# Reading a minibinder's interface with holo-[acyl-carrier-protein] synthase

Our starting design is an 86-residue minibinder that lays its β-strands against a helix of the target, an archaeal holo-[acyl-carrier-protein] synthase. Every structure and binding outcome here is computed rather than measured.

Target sequence: MITIGVDIESVTRFRNIPLNENKEFYERVFTQKEIAYCTSKASPAQHFASRFCAKEACVKALLQHDPTWKLDLKHIEVRNDKHGRPSIKVVENTDIELAISMSHSLDTAIATVLATRGKK

Starting binder: MKITEEQAKKLAEYFMKKVDEEDELYDLYYLVLDKNGNTFLFPAYDDEEDHELPDDLLFVIAVKYKPGITQDEVVKAIKEYVDKYY

Predicted starting complex, target first:
Amino acid sequence: MITIGVDIESVTRFRNIPLNENKEFYERVFTQKEIAYCTSKASPAQHFASRFCAKEACVKALLQHDPTWKLDLKHIEVRNDKHGRPSIKVVENTDIELAISMSHSLDTAIATVLATRGKK
Amino acid sequence: MKITEEQAKKLAEYFMKKVDEEDELYDLYYLVLDKNGNTFLFPAYDDEEDHELPDDLLFVIAVKYKPGITQDEVVKAIKEYVDKYY
């Protein structure tokens, strides 16, 4: 079974809640690796918005497989390979395979997550 | 107090040693210090290994690497990052 989640977020939302003044929110939502990665970039807000978007899309896709799952955004981690390709993982090991695509314009981020339950 | 000069220097020395040992180099690394003084370095990119962070974290610092980077530049980058985000 294949499920899909999509989410769209404003980058300006994250510019209006800077990390230094909102540490509690960022630490509840993002992993320490994600925080370090995003803060290394010229526009941290854009990267935080994209990751938040990806995590929300991931939750939507996963809950279609099992609506009883309790999913914290901090337990979903967005990563990049050395070529810039994103991947997304859930800290709890599951038989669900995840694929992600992300894009942005000047002030908008979008993410799509496919969740595929493993076959034999 | 945030990060001591001694801590920043030790982290920078560790960074320089570890990148010198690597066959494959990246432009961004996680440099990690735990509360017990243990240090870790790994690429800030997904690879075949899942690099877990230690439980008692003190700092997770993103360090940009480029050929020719000096230890003094790494010390400065560490201190600036911690001052800004910790």
């Amino acid at each position: 079974m294949i499920t899909i989640g999509v989410d769209i977020e404003s980058v300006t939302r994250f510019r209006n809640i800077p990390l230094n003044e909102n540490k509690e929110f960022y630490e509840r939502v993002f992993t320490q690796k994600e925080i370090a990665y995003c803060t290394s970039k010229a526009s941290p807000a854009q990267h935080f918005a994209s990751r938040f978007c990806a995590k929300e899309a991931c939750v939507k896709a996963l809950l279609q497989h099992d609506p009883t799952w309790k999913l914290d955004l901090k337990h979903i981690e967005v990563r990049n390979d050395k070529h810039g390709r994103p991947s997304i993982k859930v800290v709890e090991n599951t038989d669900i395979e995840l694929a992600i695509s992300m894009s942005h314009s000047l002030d908008t981020a979008i993410a799509t997550v496919l969740a595929t339950r493993g076959k034999k | 107090m945030k990060i001591t000069e001694e801590q920043a220097k030790k982290l920078a020395e560790y960074f320089m040693k570890k990148v010198d040992e690597e066959d494959e180099l990246y432009d961004l690394y996680y440099l990690v210090l735990d509360k017990n003084g243990n240090t870790f370095l790994f690429p800030a990119y997904d690879d075949e290994e899942d690099h877990e962070l230690p439980d008692d974290l003190l700092f997770v610092i993103a360090v940009k690497y480029k050929p020719g980077i000096t230890q003094d530049e790494v010390v400065k980058a560490i201190k600036e990052y911690v001052d800004k985000y910790y």

The binder's Leu28, Tyr30, Phe42 and Ala62 cover a helical face made of target Lys33, Ala36, Tyr37 and Ser40. On one flank, binder loops meet the target from Arg79 to Lys82. On the other, the binder's C-terminal end reaches target Asn20, Lys23 and Thr39.

Each design makes substitutions in the incumbent, the best binder so far, and is compared with it.

## 1. Tyr30→Phe + Val60→Leu

Does this design retain less affinity for the target than the starting binder?

Prediction: No, it holds much more.

On the first strand, Phe30 gives up tyrosine's hydrogen bond to the backbone of target Lys33 but still covers Lys33, Ala36 and Tyr37. On the third, Val60 only grazes target Gln32 and Ala36, whereas the longer Leu60 rests against both and against Lys33. Fuller nonpolar packing may outweigh the lost bond, though neither substitution can be credited alone. Both carry forward.

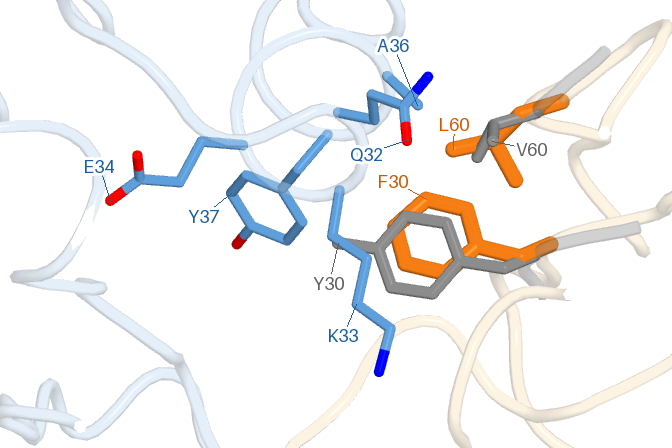
Tyr30→Phe + Val60→Leu beside target Gln32, Lys33, Ala36 and Tyr37, with old side chains gray, new ones orange and target residues blue. In every panel, a dashed line is a polar contact in that particular model; a bond that most other predictions lack is treated as absent in the text.

## 2. His51→Phe + Lys64→Arg

Does this pair damage binding to the target?

Prediction: It does; binding suffers badly.

In the incumbent, the backbone of loop residue His51 hydrogen-bonds to target Lys33, and Lys64, on the third strand, bonds to the backbone of target Ser40. The new design finds no reliable placement. Phenylalanine might shift the loop, or arginine's broader tip might fit poorly.

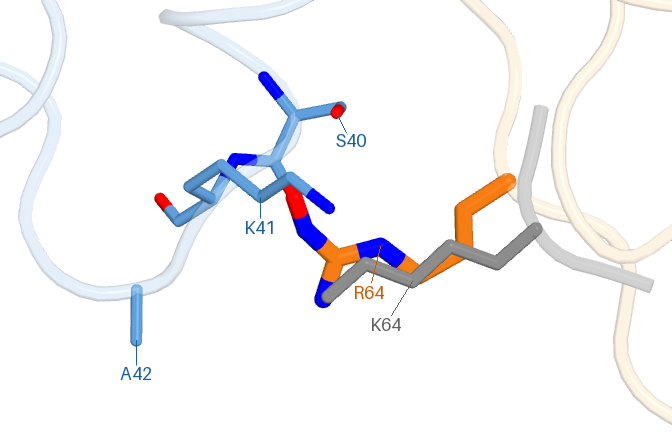
Lys64→Arg near target Ser40, Lys41 and Ala42.

## 3. Leu28→Ala

Does this substitution weaken or strengthen the association with the target?

Prediction: It weakens it greatly.

Leu28, on the first strand, lies against target Tyr37 and Ser40. With alanine, no convincing complex forms, probably because a methyl group cannot span the distance that leucine fills.

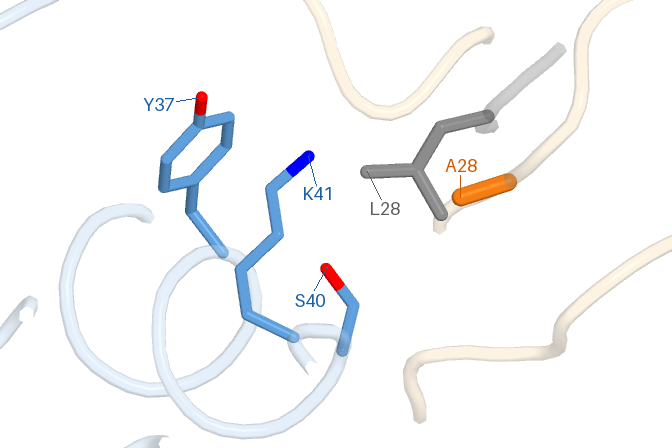
Leu28→Ala near target Tyr37, Ser40 and Lys41.

## 4. Leu53→Ala + Leu57→Ile

Do these substitutions cost us anything in binding?

Prediction: Yes, a great deal is lost.

Both sit in a binder loop, where Leu53 leans on target Lys33 and Leu57 only brushes Gln32. The variant's position on the target is uncertain. Lysine's hydrocarbon stem is a useful packing surface, so shortening residue 53 is a plausible cause, but isoleucine may contribute.

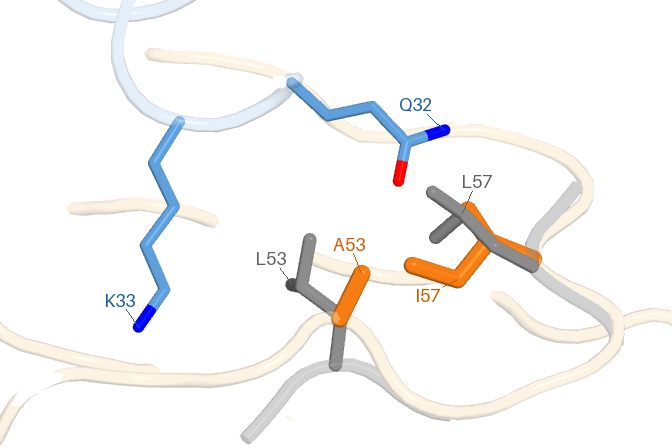
Leu53→Ala + Leu57→Ile, overlaid on the incumbent's pose, near target Gln32 and Lys33.

## 5. Ala62→Arg + Tyr81→Arg

Does this design retain less affinity than the incumbent?

Prediction: Yes, far less.

Ala62, on the third strand, meets target Ala36, while Tyr81, on the second helix, both touches and hydrogen-bonds to target Thr39. With two arginines, the model cannot dock the binder dependably. A long, charged side chain may crowd Ala36, and the other may be a poor replacement for the ring.

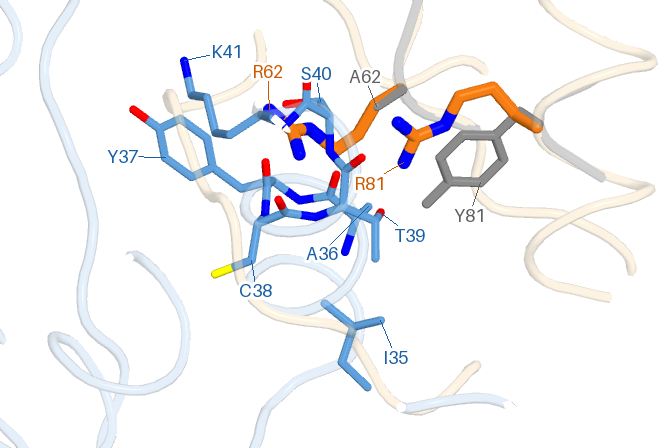
Ala62→Arg + Tyr81→Arg, overlaid on the incumbent's pose, near target Ala36, Thr39 and Ser40.

## 6. Phe30→Gln + Ala44→Val

Does this pair harm binding?

Prediction: It does, severely.

Phe30 covers target Lys33, Ala36 and Tyr37, and loop residue Ala44 just reaches Tyr37. No trustworthy arrangement emerges after the change. Polar glutamine may fail to replace the ring's flat surface, or branched valine may lack room.

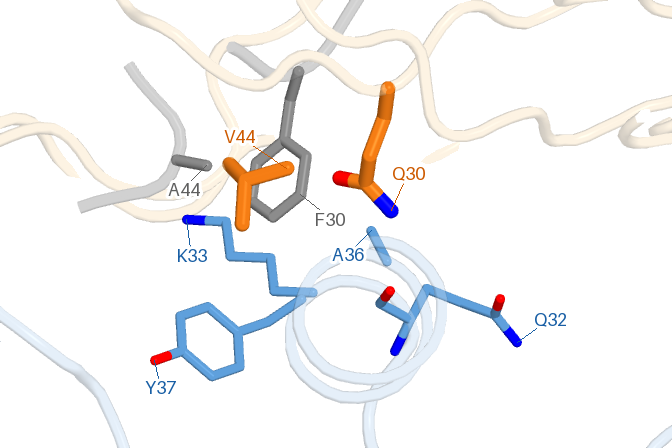
Phe30→Gln + Ala44→Val near target Lys33, Ala36 and Tyr37.

## 7. Leu53→Arg

Does arginine here weaken or strengthen the association?

Prediction: It weakens it sharply.

The swap puts a positive charge where leucine meets the positive target Lys33, and the binder has no clear docking position. Repulsion could contribute, but lost nonpolar packing would account for both this result and the alanine in design 4.

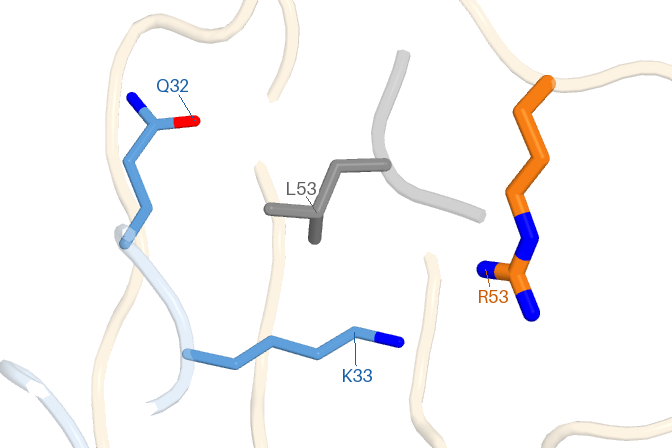
Leu53→Arg, overlaid on the incumbent's pose, near target Gln32 and Lys33.

## 8. Ala44→Leu

Is there a binding cost to this substitution?

Prediction: Yes, a heavy one.

Alanine makes only glancing contact with target Tyr37, yet leucine leaves the complex poorly defined. A light contact need not mean spare room: extra bulk may crowd the interface or distort the loop. Valine could have done likewise in design 6, so we cannot simply blame glutamine there.

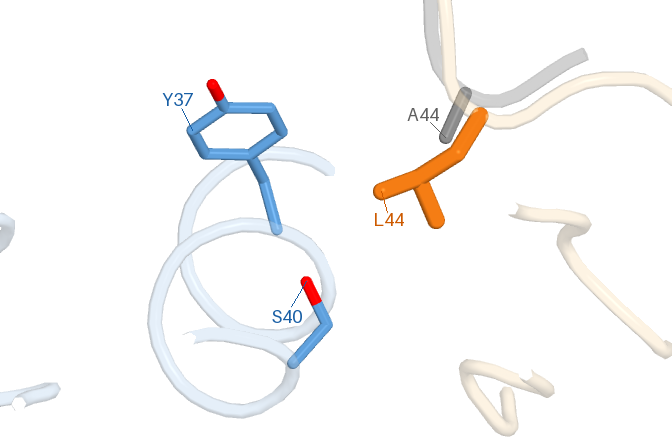
Ala44→Leu near target Tyr37 and Ser40.

## 9. Lys84→Gln

Does this variant hold less affinity than the incumbent?

Prediction: No, about the same.

Residue 84, on the second helix, hydrogen-bonds to target Asn20 before and after. The bond uses the binder's backbone, which probably explains why the side chain can change. The incumbent keeps Lys84.

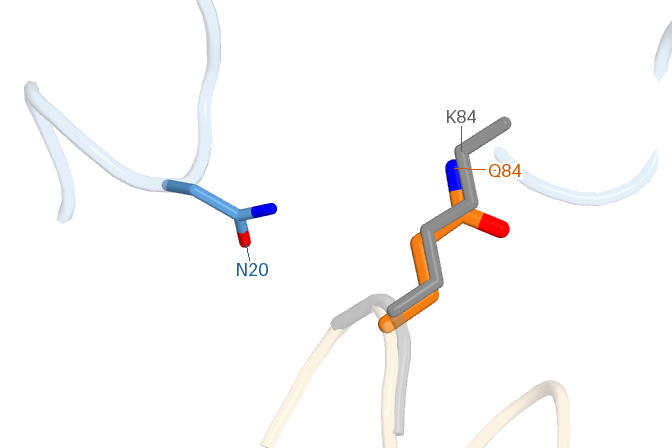
Lys84→Gln beside target Asn20.

## 10. Leu60→Tyr + Tyr86→Leu

Do these substitutions damage binding?

Prediction: They do; binding falls steeply.

Tyr60 keeps leucine's contacts with target Gln32 and Lys33 but loses Ala36. At the binder's C-terminus, a backbone hydrogen bond to target Lys23 gives way to a faint touch. Elsewhere, binder Phe42 and His51 lose their hold on target Lys33, and binder Asp46 its bond to target Ser87. Such scattered losses suggest the binder has shifted, perhaps to accommodate the larger ring.

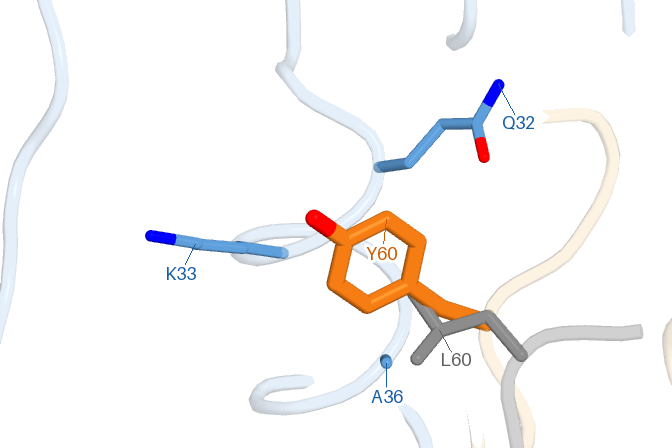
Leu60→Tyr near target Gln32, Lys33 and Ala36.

## 11. Tyr85→Thr + Tyr86→Gln

Does this pair weaken or strengthen the association?

Prediction: It weakens it considerably.

Tyr85, on the second helix, rests on target Thr39, and the backbone of Tyr86 bonds to target Lys23. Without these rings, the binder's placement is unresolved. Threonine may be too short to reach Thr39, although position 86 also changes in design 10 and could matter in both.

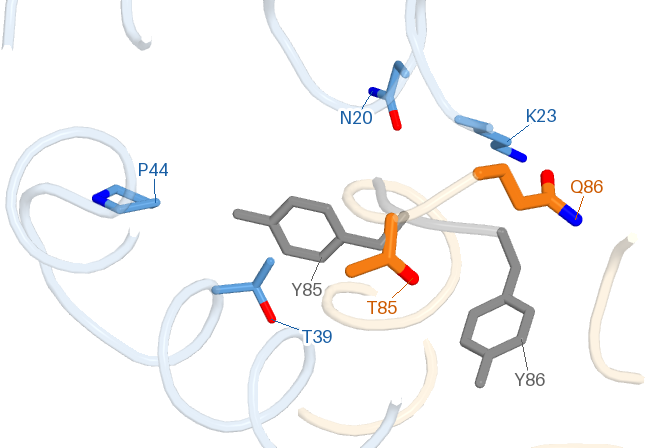
Tyr85→Thr + Tyr86→Gln, overlaid on the incumbent's pose, near target Asn20, Lys23, Thr39 and Pro44.

## 12. Ala62→Pro

Does proline cost us anything in binding?

Prediction: No, it gains binding.

Pro62 keeps alanine's contact with target Ala36 and adds Ser40. Proline often disrupts strands, but here its compact, nonpolar ring seems to fill a small space that may not suit the arginine of design 5. This design becomes the incumbent.

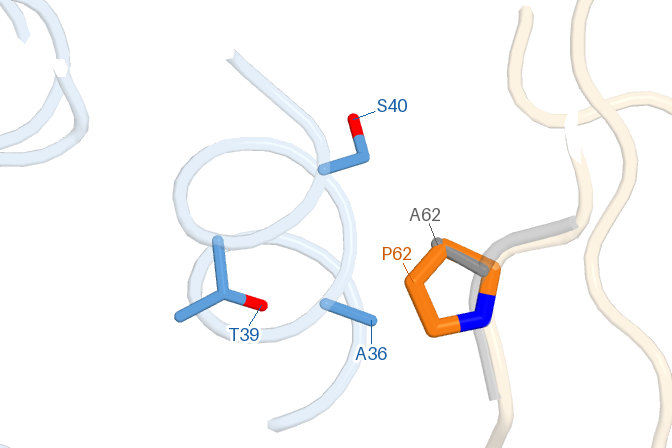
Ala62→Pro beside target Ala36, Thr39 and Ser40.

## 13. Phe40→Ile + Ala77→Ser

Does this design retain less affinity than the incumbent?

Prediction: No, roughly as much.

Binder positions 40, on the second strand, and 77, on the second helix, make no lasting target contact in either version, consistent with the small effect. Neither substitution is kept.

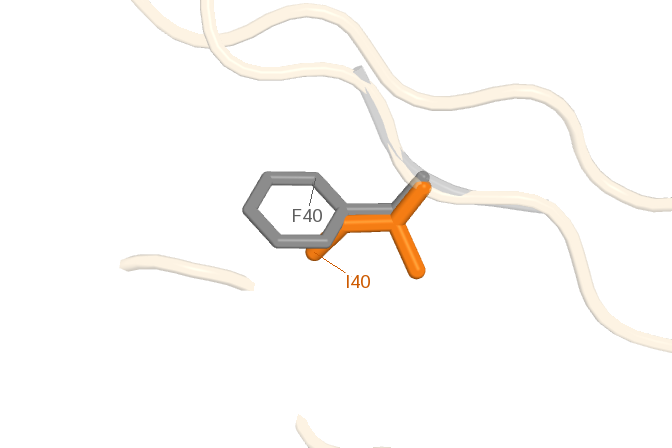
Phe40→Ile, with no target residue close enough to draw.

## 14. Glu24→Arg

Does this substitution hurt binding?

Prediction: It does; binding suffers greatly.

Loop residue Glu24 forms a salt bridge with target Lys82. With arginine, no credible docked structure appears, presumably because reversing the charge turns attraction into repulsion.

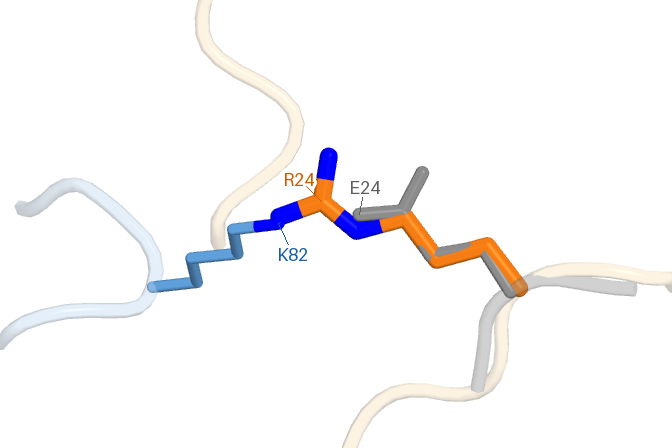
Glu24→Arg, overlaid on the incumbent's pose, near target Lys82.

## 15. Phe30→Trp + Leu60→Asp

Do these substitutions weaken or strengthen the association?

Prediction: They weaken it drastically.

In the incumbent, Phe30 covers target Lys33, Ala36 and Tyr37, and Leu60 meets Gln32 and Ala36. The variant settles nowhere with certainty. Tryptophan may be oversized, and aspartate would be costly to bury against alanine; either could be responsible.

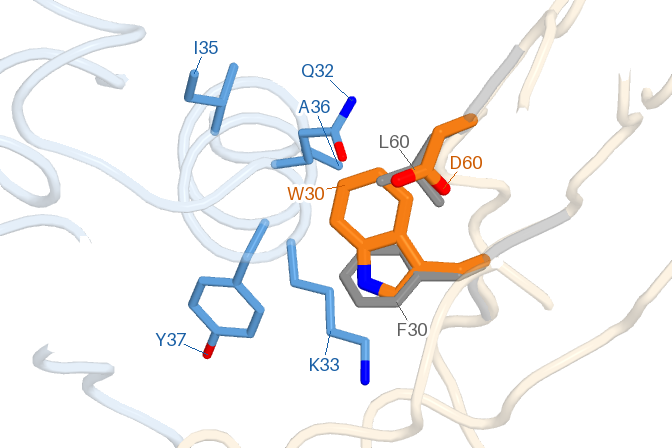
Phe30→Trp + Leu60→Asp, overlaid on the incumbent's pose, near target Gln32, Lys33, Ala36 and Tyr37.

## 16. Thr39→Pro

Do we give up any binding with this substitution?

Prediction: No real cost; binding holds.

The binder's own Thr39, on the second strand, has no persistent contact with the target, and proline gains none. The incumbent stays.

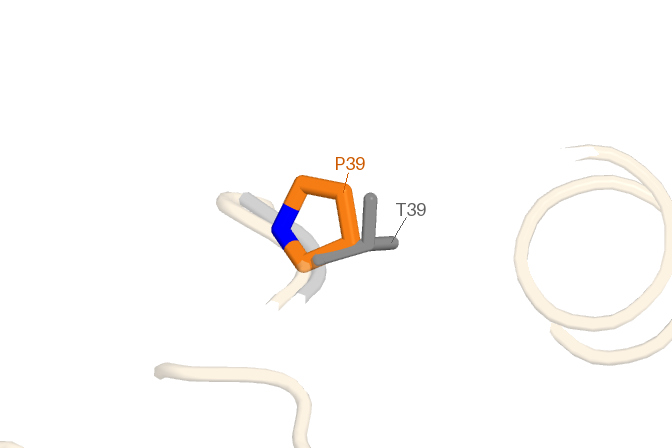
Binder Thr39→Pro, with no target residue near enough to show.

## 17. Asp56→Asn

Does this variant retain less affinity than the incumbent?

Prediction: No, essentially the same.

This binder loop position loses its charge, but neither side chain steadily engages the target, so there appears to be little to disturb. Asp56 remains.

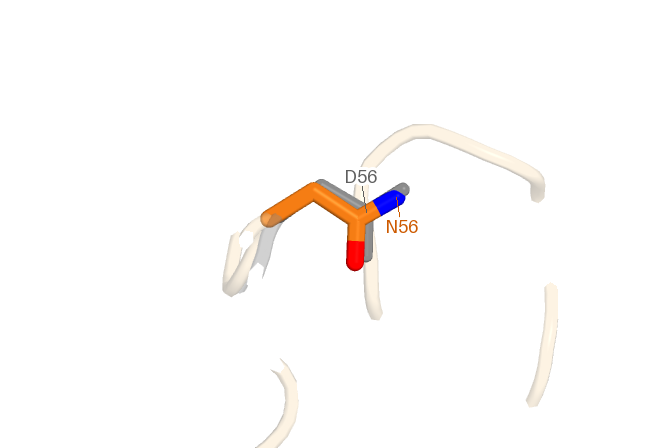
Asp56→Asn, with no target residue within drawing range.

## What this target wants from a binder

The best design is design 12, which carries Tyr30→Phe + Val60→Leu + Ala62→Pro. Its modelled interface is well defined, and it is predicted to bind far better than the starting binder.

Final binder: MKITEEQAKKLAEYFMKKVDEEDELYDLYFLVLDKNGNTFLFPAYDDEEDHELPDDLLFLIPVKYKPGITQDEVVKAIKEYVDKYY

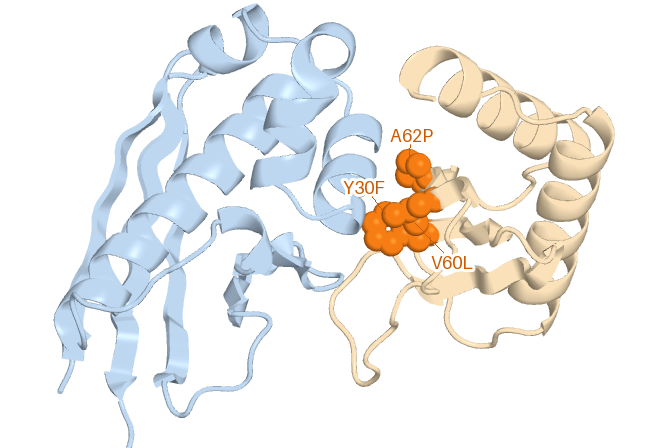
The final complex, with the target pale blue, the binder pale orange and side chains that differ from the start as orange spheres.

The predictions favor a closely fitted nonpolar surface over the target helix from Gln32 to Ser40. On the binder, that means leucine at 28 and 53, phenylalanine at 30 together with leucine at 60, compact proline at 62 and small alanine at 44. Phe42 adds cover for target Lys33.

Around this patch, they favor an acidic residue at binder position 24, facing target Lys82. Binder Asp46 pairs with target Arg79 and hydrogen-bonds to Asn80 and Ser87, while binder Tyr26 and Tyr45 flank target Lys82, though these three are never varied. Binder His51, Lys64, Tyr81, Tyr85 and Tyr86 seem worth keeping, with the caveat that they are changed only in pairs.

The changes to avoid, by these predictions, are shrinking Leu28, enlarging Ala44 and placing arginine at 24 or 53. Paired substitutions also caution against bulkier or more polar residues at 30 and 60, and against arginine at 62. The substitutions tried at binder positions 39, 40, 56, 77 and 84 are tolerated but bring no predicted gain.